User: The target is the polyketide cyclase / dehydrase and lipid transport protein from Actinomycetes, and the binder is a 91-residue minibinder. Every structure and effect discussed here is computed, inferred by comparing how a structure-prediction model rates the interfaces; nothing is measured.
Target sequence: MIELASATHFSSAPPSDFFARWIDHSSWAEWDPDTEWVSVEGPVREGALGVMKPRGGPKVKFEIFECEQDRVYTDVSRMPGTKLTFRHSVTPVEGGSEVAIRVWLEGPLSRLWARTAFKDFDVGAISSLDRLVALVEAEAEAEAKAKTDAPAPTPTPAQK
Starting design, the first reference: SDDEKEALKAEIYELIEELEAEADGGNPRLAALLRMIRSIVENNPNISEESLRDLIAILRFVREAIEENEADLEDEFYDQLIDLLRRLQSS

Structure prediction before any mutation:
Amino acid sequence: MIELASATHFSSAPPSDFFARWIDHSSWAEWDPDTEWVSVEGPVREGALGVMKPRGGPKVKFEIFECEQDRVYTDVSRMPGTKLTFRHSVTPVEGGSEVAIRVWLEGPLSRLWARTAFKDFDVGAISSLDRLVALVEAEAEAEAKAKTDAPAPTPTPAQK
Amino acid sequence: SDDEKEALKAEIYELIEELEAEADGGNPRLAALLRMIRSIVENNPNISEESLRDLIAILRFVREAIEENEADLEDEFYDQLIDLLRRLQSS
């Protein structure tokens, strides 16, 4: 096993907001700059099959391996001589959520894949996690304001 | 060492020759893959032992996959390996 990335990020947003983004595959390009598009056949659940088109590479078939409401989303992709597992998870903590990713390769060509196609993969993966958290927090903040009966989402220049 | 690199290159050429029979049987993507591997070895006199072992690993994996006749050997399989080799040449 070769670990490509492992990172965590605290967020004030609830776990459900992150899980909602993971199962909304058409939205992945909004926060993952390495993704052109993602498509999943039928309902999003464990065993569902999909195709992902990365920037600068051929399409990759994947399977949803874990899909537990508001906790974990894991996809598995098979390439020649390696299996890529991308685990996304979220845990409720005081004040919000701890959002985590763990990505690894398994198989006889994994070392070659790691130092070529997945060279510096952690840099891109951490950036995508940071962008996801920022996007989700902006949406959760707007929703929280609506719930406290702040009826006008007024853009306040001093907040930016 | 030079002796170790020579042994690794000899193994690469043996594996290529073994697979060329399958390529001649109408597998043009396999033929393209073998041409790329041969070119990498021939055009990089200072190629590392690590890279030579990577090429051997690819060749052995492809041989095993062909013997098993798995669905992984469709166009996507070869396209992904060829892309991987292009990345290896660029690094």
For the first trial, how is the thermodynamic favourability of binding affected by D54K/Q80E?

Advisor: It is predicted to go down, by a large margin. In the reference, the binder's Asp54, on helix 3, forms a salt bridge with the target's Arg115 and packs against its Leu112. Gln80, on helix 4, rests on the target's Pro80. With both substitutions, the model no longer places either side chain reliably. Lys54 would bring positive charge towards an arginine, which probably hurts, though the trial cannot separate the two changes.

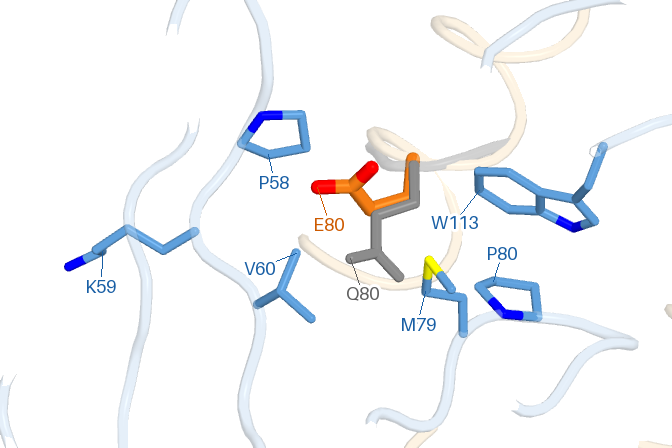
Q80E near the target's Lys59, Met79 and Pro80, with the variant laid onto the earlier design's pose; the old side chain is gray, the new one orange and the target's residues blue. Only one of the repeated predictions is pictured each time, with dashes for its possible hydrogen bonds; the text follows the consensus of the predictions, so the two can differ.

User: Does D54L/R87I make this binder a weaker binder of the target?

Advisor: Yes, much weaker, according to the prediction. Asp54 again starts with its salt bridge to the target's Arg115. Arg87, on helix 4, hydrogen-bonds to the backbone of the target's Gly56 and packs against Thr116 and Ala117. Neither replacement has a dependable position in the model. Leucine and isoleucine cannot supply the charge of the residues they replace, a plausible contribution to the loss, but the share of each is unknown.

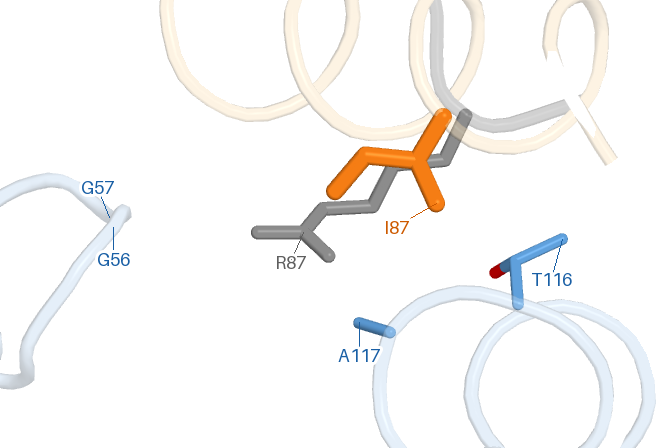
R87I beside the target's Gly56, Thr116 and Ala117, with the variant laid onto the earlier design's pose.

User: If L81Y/R87A were made, would you call the result a stronger or weaker binder?

Advisor: Weaker, and by a wide margin in the prediction. Leu81 sits on helix 4 against the target's Pro80. Tyr81 keeps that contact and adds Leu109, but two binder neighbours suffer: Phe61 loses Pro80 and Leu109, and Phe77 loses Pro80. At the other site, Ala87 gives up the hydrogen bond to Gly56 and keeps only a faint touch on Thr116. The bulkier tyrosine may be crowding the two phenylalanines, while alanine is too short to replace arginine's reach.

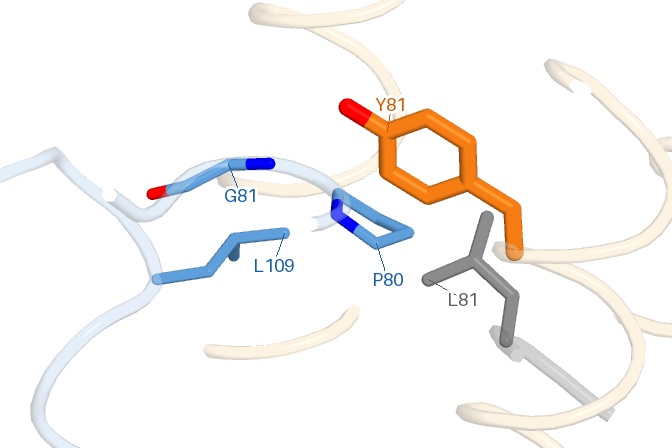
L81Y beside the target's Pro80, Gly81 and Leu109.

User: What does E50R/L84P/L88H do to the binder's affinity for the target?

Advisor: It is predicted to lower it greatly. Glu50, on helix 3, packs against the target's Arg115 and forms a salt bridge with it. On helix 4, Leu84 covers the target's Leu112 and Trp113, while Leu88 covers Leu112 and Thr116. After the substitutions, all three positions become uncertain in the model. Arg50 would set like charge against Arg115, a likely problem, but with two leucines replaced as well, no single change can be blamed.

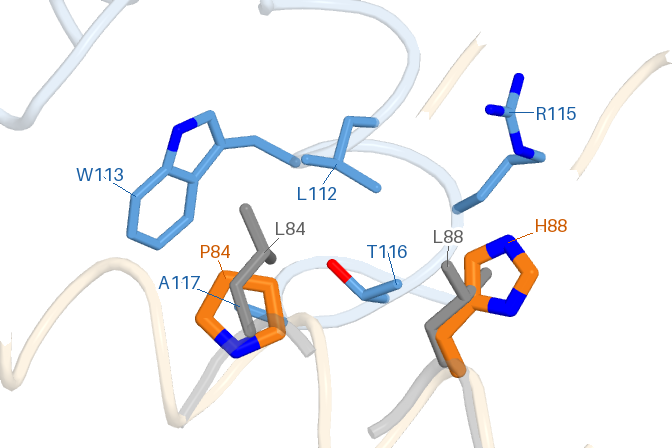
L84P and L88H near the target's Leu112, Trp113 and Thr116.

User: How would you describe the impact of D54W/L84M on binding?

Advisor: Negative, most likely, and large. Asp54 loses its predicted salt bridge with the target's Arg115 and its packing on Leu112; Leu84 loses its packing on Leu112 and Trp113. The model settles on no trustworthy placement for Trp54 or Met84. Tryptophan is far larger than aspartate and carries no charge, so it is probably a poor stand-in beside an arginine. What Met84 contributes is not isolated.

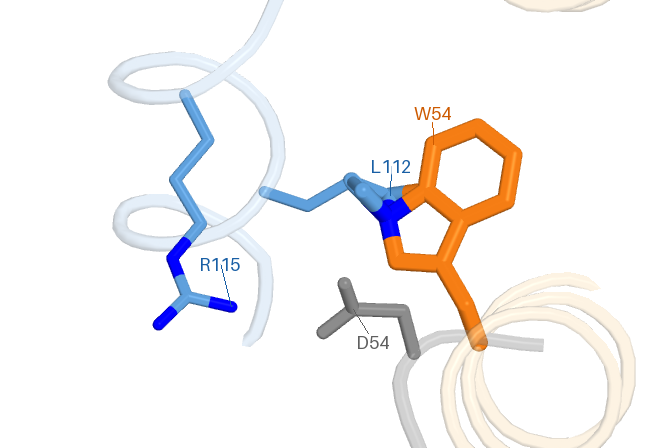
D54W near the target's Leu112 and Arg115.

User: What's the effect of I58M/L84Y/R87H on binding to the target?

Advisor: Negative, and strongly so in the prediction. Ile58, on helix 3, begins in contact with the target's Leu109 and Leu112. Leu84 packs on Leu112 and Trp113, and Arg87 holds the backbone of Gly56 while lying against Thr116 and Ala117. None of the three new side chains is positioned with confidence. Changes of size at two nonpolar contacts may disturb the fit, but the three effects cannot be told apart.

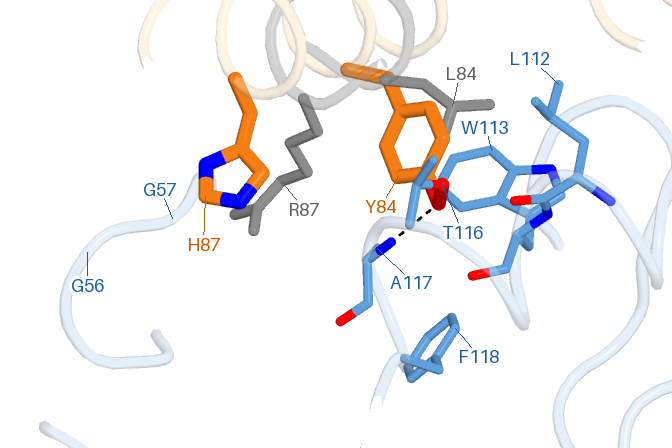
L84Y and R87H among the target's Gly56, Leu112, Trp113 and Thr116.

User: How is the thermodynamic favourability of binding affected by F61L/L84K?

Advisor: It goes down sharply, by prediction. Phe61, on helix 3, touches four target residues: Pro80, Gly81, Pro108 and Leu109. Leu84 lies against Leu112 and Trp113. The model cannot firmly place Leu61 or Lys84. Lysine puts a charge where a nonpolar side chain had been packing, and leucine lacks phenylalanine's aromatic ring; either could contribute.

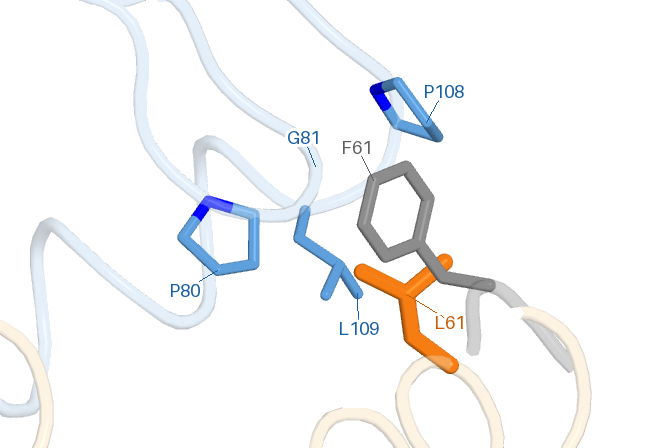
F61L beside the target's Pro80, Gly81, Pro108 and Leu109.

User: Does I58Y/F61N make this binder a weaker binder of the target?

Advisor: Yes, far weaker, as modelled. Both residues are on helix 3. Ile58 gives up Leu109 and Leu112 on the target, and Phe61 gives up Pro80, Gly81, Pro108 and Leu109, with no reliable contacts in return. Asn61 is small and polar, so it is probably ill-suited to a site where a large aromatic side chain had been packing. Tyr58 changes at the same time, so its own effect stays hidden.

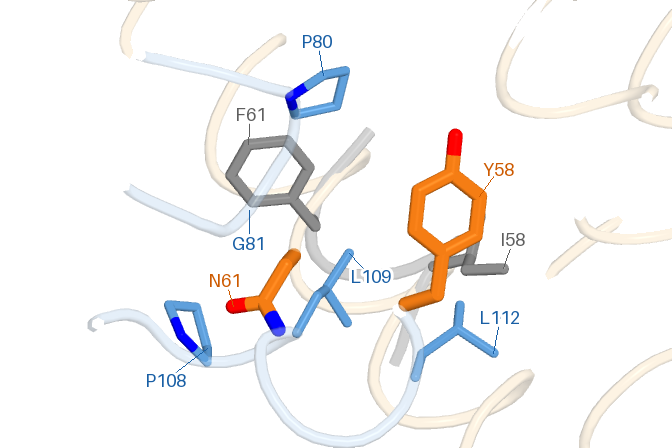
I58Y and F61N near the target's Pro80, Pro108, Leu109 and Leu112.

User: If E76G/F77I/L84R were made, would you call the result a stronger or weaker binder?

Advisor: Weaker, with a large predicted drop. Yet many contacts survive. On helix 4, Ile77 still packs on the target's Pro80, as Phe77 did. Arg84 keeps Leu112 and Trp113, adds Thr116 and Ala117, and hydrogen-bonds to Thr116. The binder's Glu50 also gains a salt bridge with Arg111. Against that, Gly76 loses slight contacts around Lys59 to Lys61, Phe61 loses Pro108, and Arg87 loses Ala117. These modest losses do not explain so large a fall.

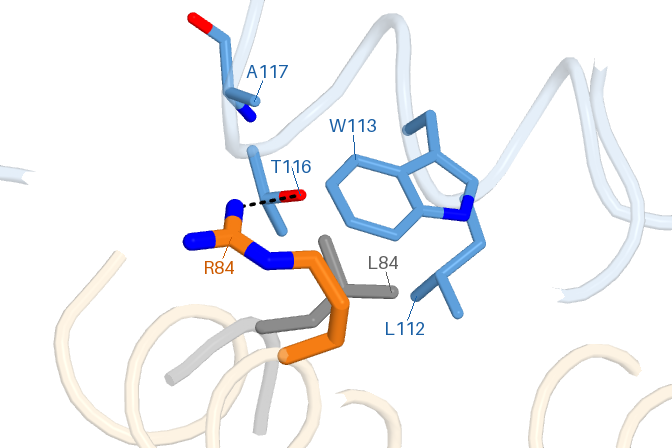
L84R beside the target's Leu112, Trp113, Thr116 and Ala117.

User: What does F61Y/S91Q do to the binder's affinity for the target?

Advisor: It is predicted to raise it. Tyr61 keeps all of Phe61's packing, on the target's Pro80, Gly81, Pro108 and Leu109, and adds a hydrogen bond to the backbone of Gly81. At the binder's C-terminal end, Ser91 had no steady contact, whereas Gln91 hydrogen-bonds to the backbone of Arg115. Elsewhere, Glu76 and Gln80 gain hydrogen bonds to the backbones of Lys61 and Lys59. Adding polar groups without giving up aromatic packing likely helps, though the pair was tested together. Both substitutions carry forward into the new reference.

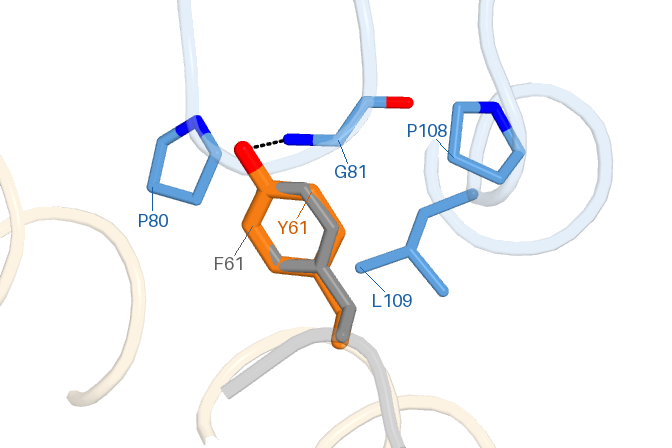
F61Y beside the target's Pro80, Gly81, Pro108 and Leu109.

User: Starting from that reference, how would you describe the impact of E50M/D83S on binding?

Advisor: Negative, most likely, and plainly so. Met50 still packs against the target's Arg115 but cannot form Glu50's salt bridge, a probable cost of losing the negative charge. On helix 4, Asp83 had packed on Pro58, and Ser83 only grazes it. Glu76 also loses its packing and hydrogen bond at Lys61, and Gln80 its hydrogen bond to Lys59. The trial does not show which substitution matters more.

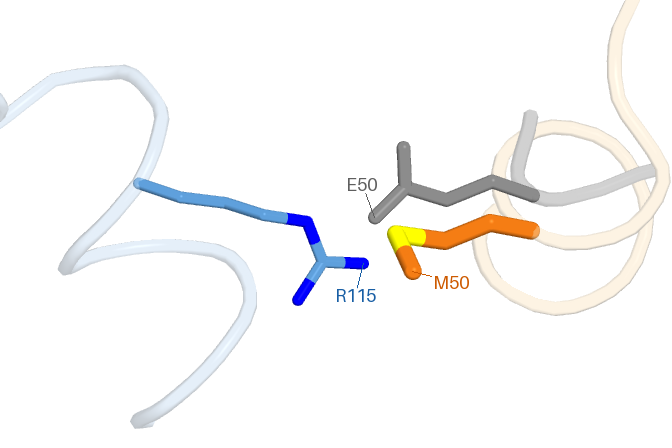
E50M beside the target's Arg115.

User: What's the effect of E74A/L88A on binding to the target?

Advisor: Negative, with a large predicted loss. Glu74, in the loop before helix 4, forms a salt bridge with the target's Lys61; Ala74 makes no steady contact. Leu88 packs on Leu112 and Thr116, but Ala88 keeps only a weak touch on Thr116. Contacts from Glu76 to Lys61 and from Gln80 to Lys59 disappear too. Alanine's small side chain probably leaves the nonpolar contact at position 88 underfilled, although the loss of Glu74 is mixed in.

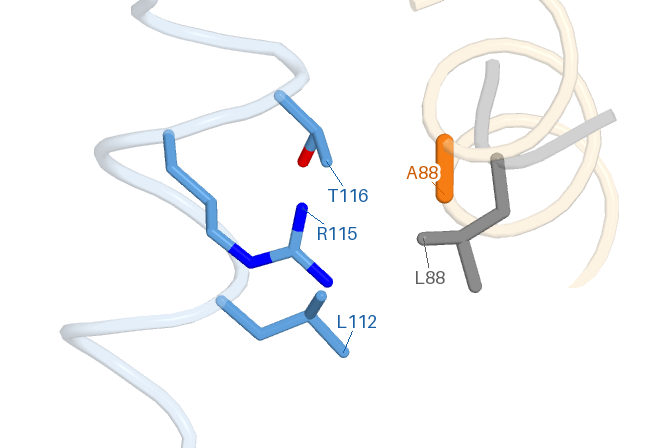
L88A near the target's Leu112, Arg115 and Thr116.

User: How is the thermodynamic favourability of binding affected by Q80D/L81I/L84M?

Advisor: It is predicted to go down, clearly but not drastically. Asp80 still packs on the target's Pro80 but loses Met79 and the hydrogen bond to Lys59's backbone. Ile81 keeps Leu81's contact with Pro80. Met84 retains Leu112 and Trp113 and even adds Thr116, while Glu50 gains a salt bridge with Arg111. Glu76 loses its packing and hydrogen bond at Lys61. Aspartate's shorter side chain may account for part of the loss at position 80, but the contacts give no complete explanation.

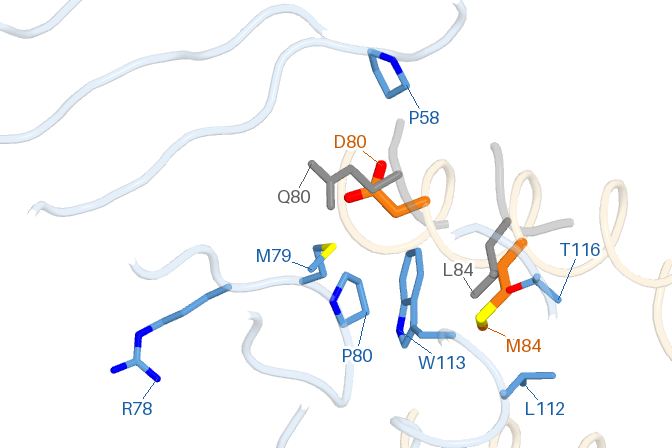
Q80D and L84M near the target's Met79, Pro80, Leu112 and Trp113.

User: Does E50D/R87E make this binder a weaker binder of the target?

Advisor: Yes, weaker, by a plain predicted margin. Asp50 keeps the negative charge but only brushes Arg111 and Arg115, losing Glu50's salt bridge; its shorter side chain is a likely reason. Glu87 stays on Thr116 but gives up Ala117 and the hydrogen bond to Gly56. Some contacts improve: Asp54 adds a salt bridge with Arg111, and Ile58 reaches Leu109. Meanwhile, Glu74 and Glu76 lose contacts with Lys61. The balance is unfavourable, with the two substitutions' shares unresolved.

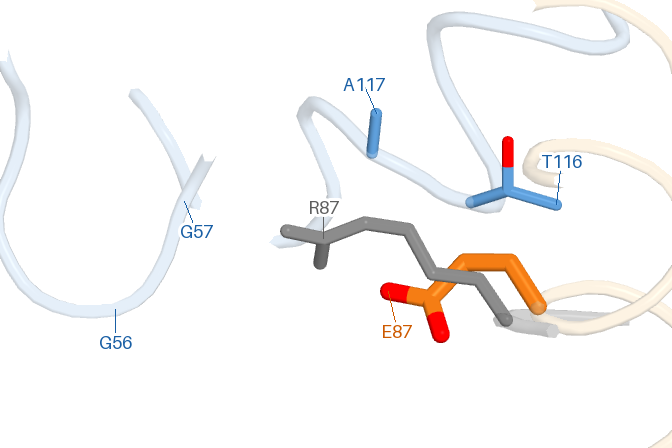
R87E near the target's Gly56, Thr116 and Ala117.

User: If Q80L/L88P were made, would you call the result a stronger or weaker binder?

Advisor: Weaker, by a large predicted margin. Leu80 packs on the target's Pro58 and Pro80, but loses Met79 and the hydrogen bond to Lys59. Pro88 makes no steady contact, so Leu88's packing on Leu112 and Thr116 is gone. Ile58 gains Leu109 and Phe77 gains Met79, while Glu74 and Glu76 lose contacts with Lys61. Proline also tends to disrupt helices, so it may be costly on helix 4, but Q80L is not tested separately.

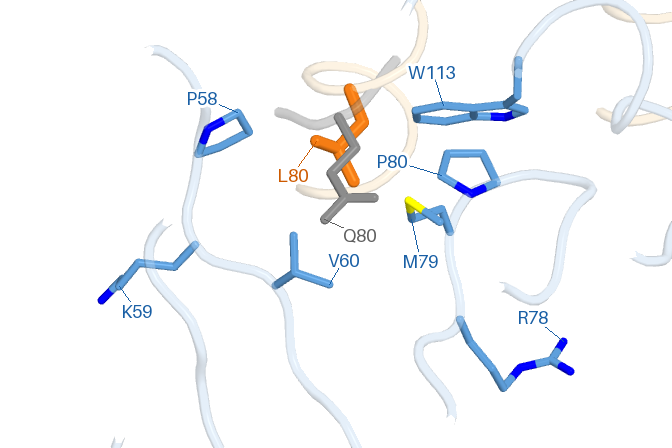
Q80L near the target's Pro58, Lys59, Met79 and Pro80.

User: What does E76Q/L81Q do to the binder's affinity for the target?

Advisor: It is predicted to lower it plainly. Glu76's salt bridge, hydrogen bond and packing at Lys61 all vanish, and Gln76 finds no steady contact. Gln81 merely skims Pro80, Leu109 and Leu112, where Leu81 had packed firmly on Pro80. Tyr61 also loses Pro80 and its hydrogen bond to Gly81, and Glu74 loses its salt bridge with Lys61. Gains by Phe77 on Leu109 and Leu88 on Arg115 do not compensate. A polar side chain in leucine's nonpolar place is one likely factor.

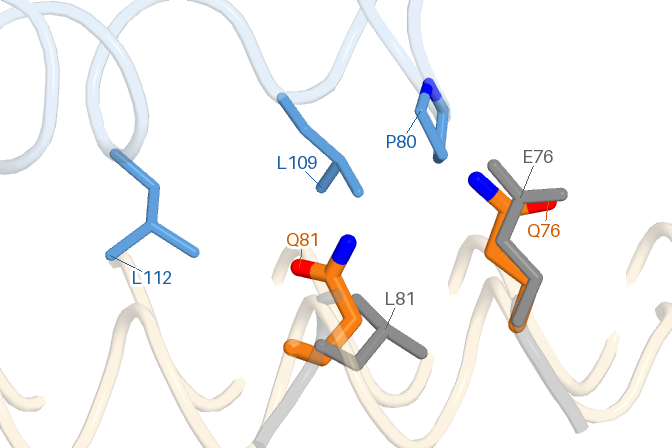
E76Q and L81Q near the target's Pro80, Leu109 and Leu112, with the old binder laid onto the new pose.

User: How would you describe the impact of S51D/I58V/R87T on binding?

Advisor: Positive, most likely. Ser51, on helix 3, had no steady contact; Asp51 forms a salt bridge with the target's Arg115, and Asp54 adds one with Arg111. Val58 packs on Leu109 instead of Ile58's Leu112. Thr87 keeps Thr116 while giving up Ala117 and the hydrogen bond to Gly56. Contacts from Glu74 and Glu76 to Lys61 also go. The added negative charge facing arginines probably helps outweigh these losses, but the three substitutions are not separated. All three join F61Y and S91Q in the new reference.

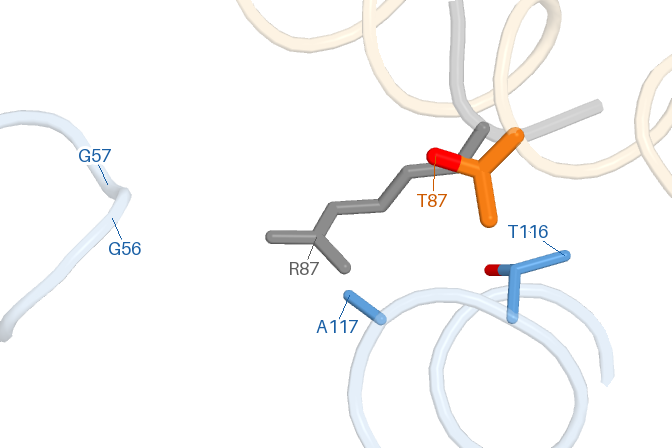
R87T near the target's Gly56, Thr116 and Ala117.

User: And what's the effect of D54I/Y61V/L84A on binding to the target?

Advisor: Neutral: the prediction puts it about level with the reference. Ile54 loses the salt bridges with Arg111 and Arg115 but packs on Leu112 and Arg115. Val61 loses Pro80 and the hydrogen bond to Gly81, yet retains Gly81, Pro108 and Leu109. Ala84 still touches Leu112 and Trp113, while Leu88 loses Leu112. The surviving nonpolar packing may offset the losses, though compensation among the three cannot be resolved. The reference stays as it was, without these substitutions.

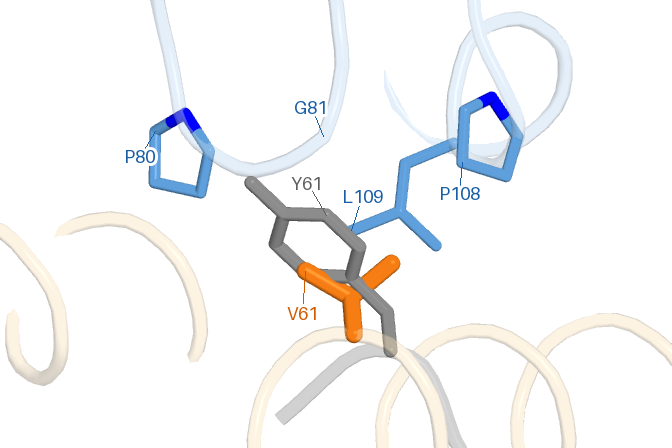
Y61V near the target's Pro80, Gly81, Pro108 and Leu109.

User: Which design is the best overall, then?

Advisor: The one carrying S51D, I58V, F61Y, R87T and S91Q. It is predicted to bind far better than the starting design, and its interface is modelled with confidence.
Final design: SDDEKEALKAEIYELIEELEAEADGGNPRLAALLRMIRSIVENNPNISEEDLRDLIAVLRYVREAIEENEADLEDEFYDQLIDLLRTLQSQ

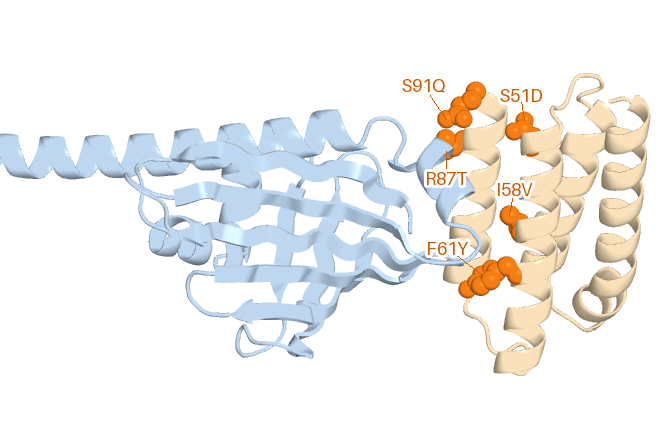
The whole final complex, with the target pale blue, the binder pale orange and the side chains that differ from the start shown as orange spheres.

User: What does this target want from a binder?

Advisor: The predictions favor negative charge on helix 3 facing the target's Arg111 and Arg115. Glu50 is the clearest case: arginine, methionine and aspartate there all came in losing combinations, so both charge and length seem to matter. Asp51 appears in the best design. Asp54 is useful but not strictly required: lysine, leucine and tryptophan accompanied large losses, yet isoleucine was tolerated alongside two other changes.

Beside Pro80, Gly81, Pro108 and Leu109, position 61 favors a side chain that packs well. Tyrosine adds a hydrogen bond and is in the best design; leucine and asparagine appeared in much weaker variants, while valine held level in its combination. Position 58 favors a compact nonpolar residue, with valine in the best design and methionine and tyrosine in losing ones.

On helix 4, Leu88 is the position to protect: histidine, alanine and proline all coincided with large losses. Leu81 also looks worth keeping, since tyrosine, isoleucine and glutamine each came with a decline. Gln80 is similar, with glutamate, aspartate and leucine all in weaker variants. Leu84 suits the nonpolar surface of Leu112 and Trp113, but alanine's neutral result argues against calling it indispensable.

Some contacts appear expendable. The best design does without Arg87's hydrogen bond to Gly56 and the contacts with Lys61, though isoleucine, alanine, histidine and glutamate at position 87 all sat in losing combinations. At the C-terminal end, Gln91 offers a useful polar contact with Arg115's backbone.

The main things to avoid, then, are positive charge at 50 or 54 facing the arginines, polar replacements at 61 or 81 that give up packing, and any loss of leucine at 88. Because every trial combined substitutions, these are predicted preferences, not proven effects of single residues.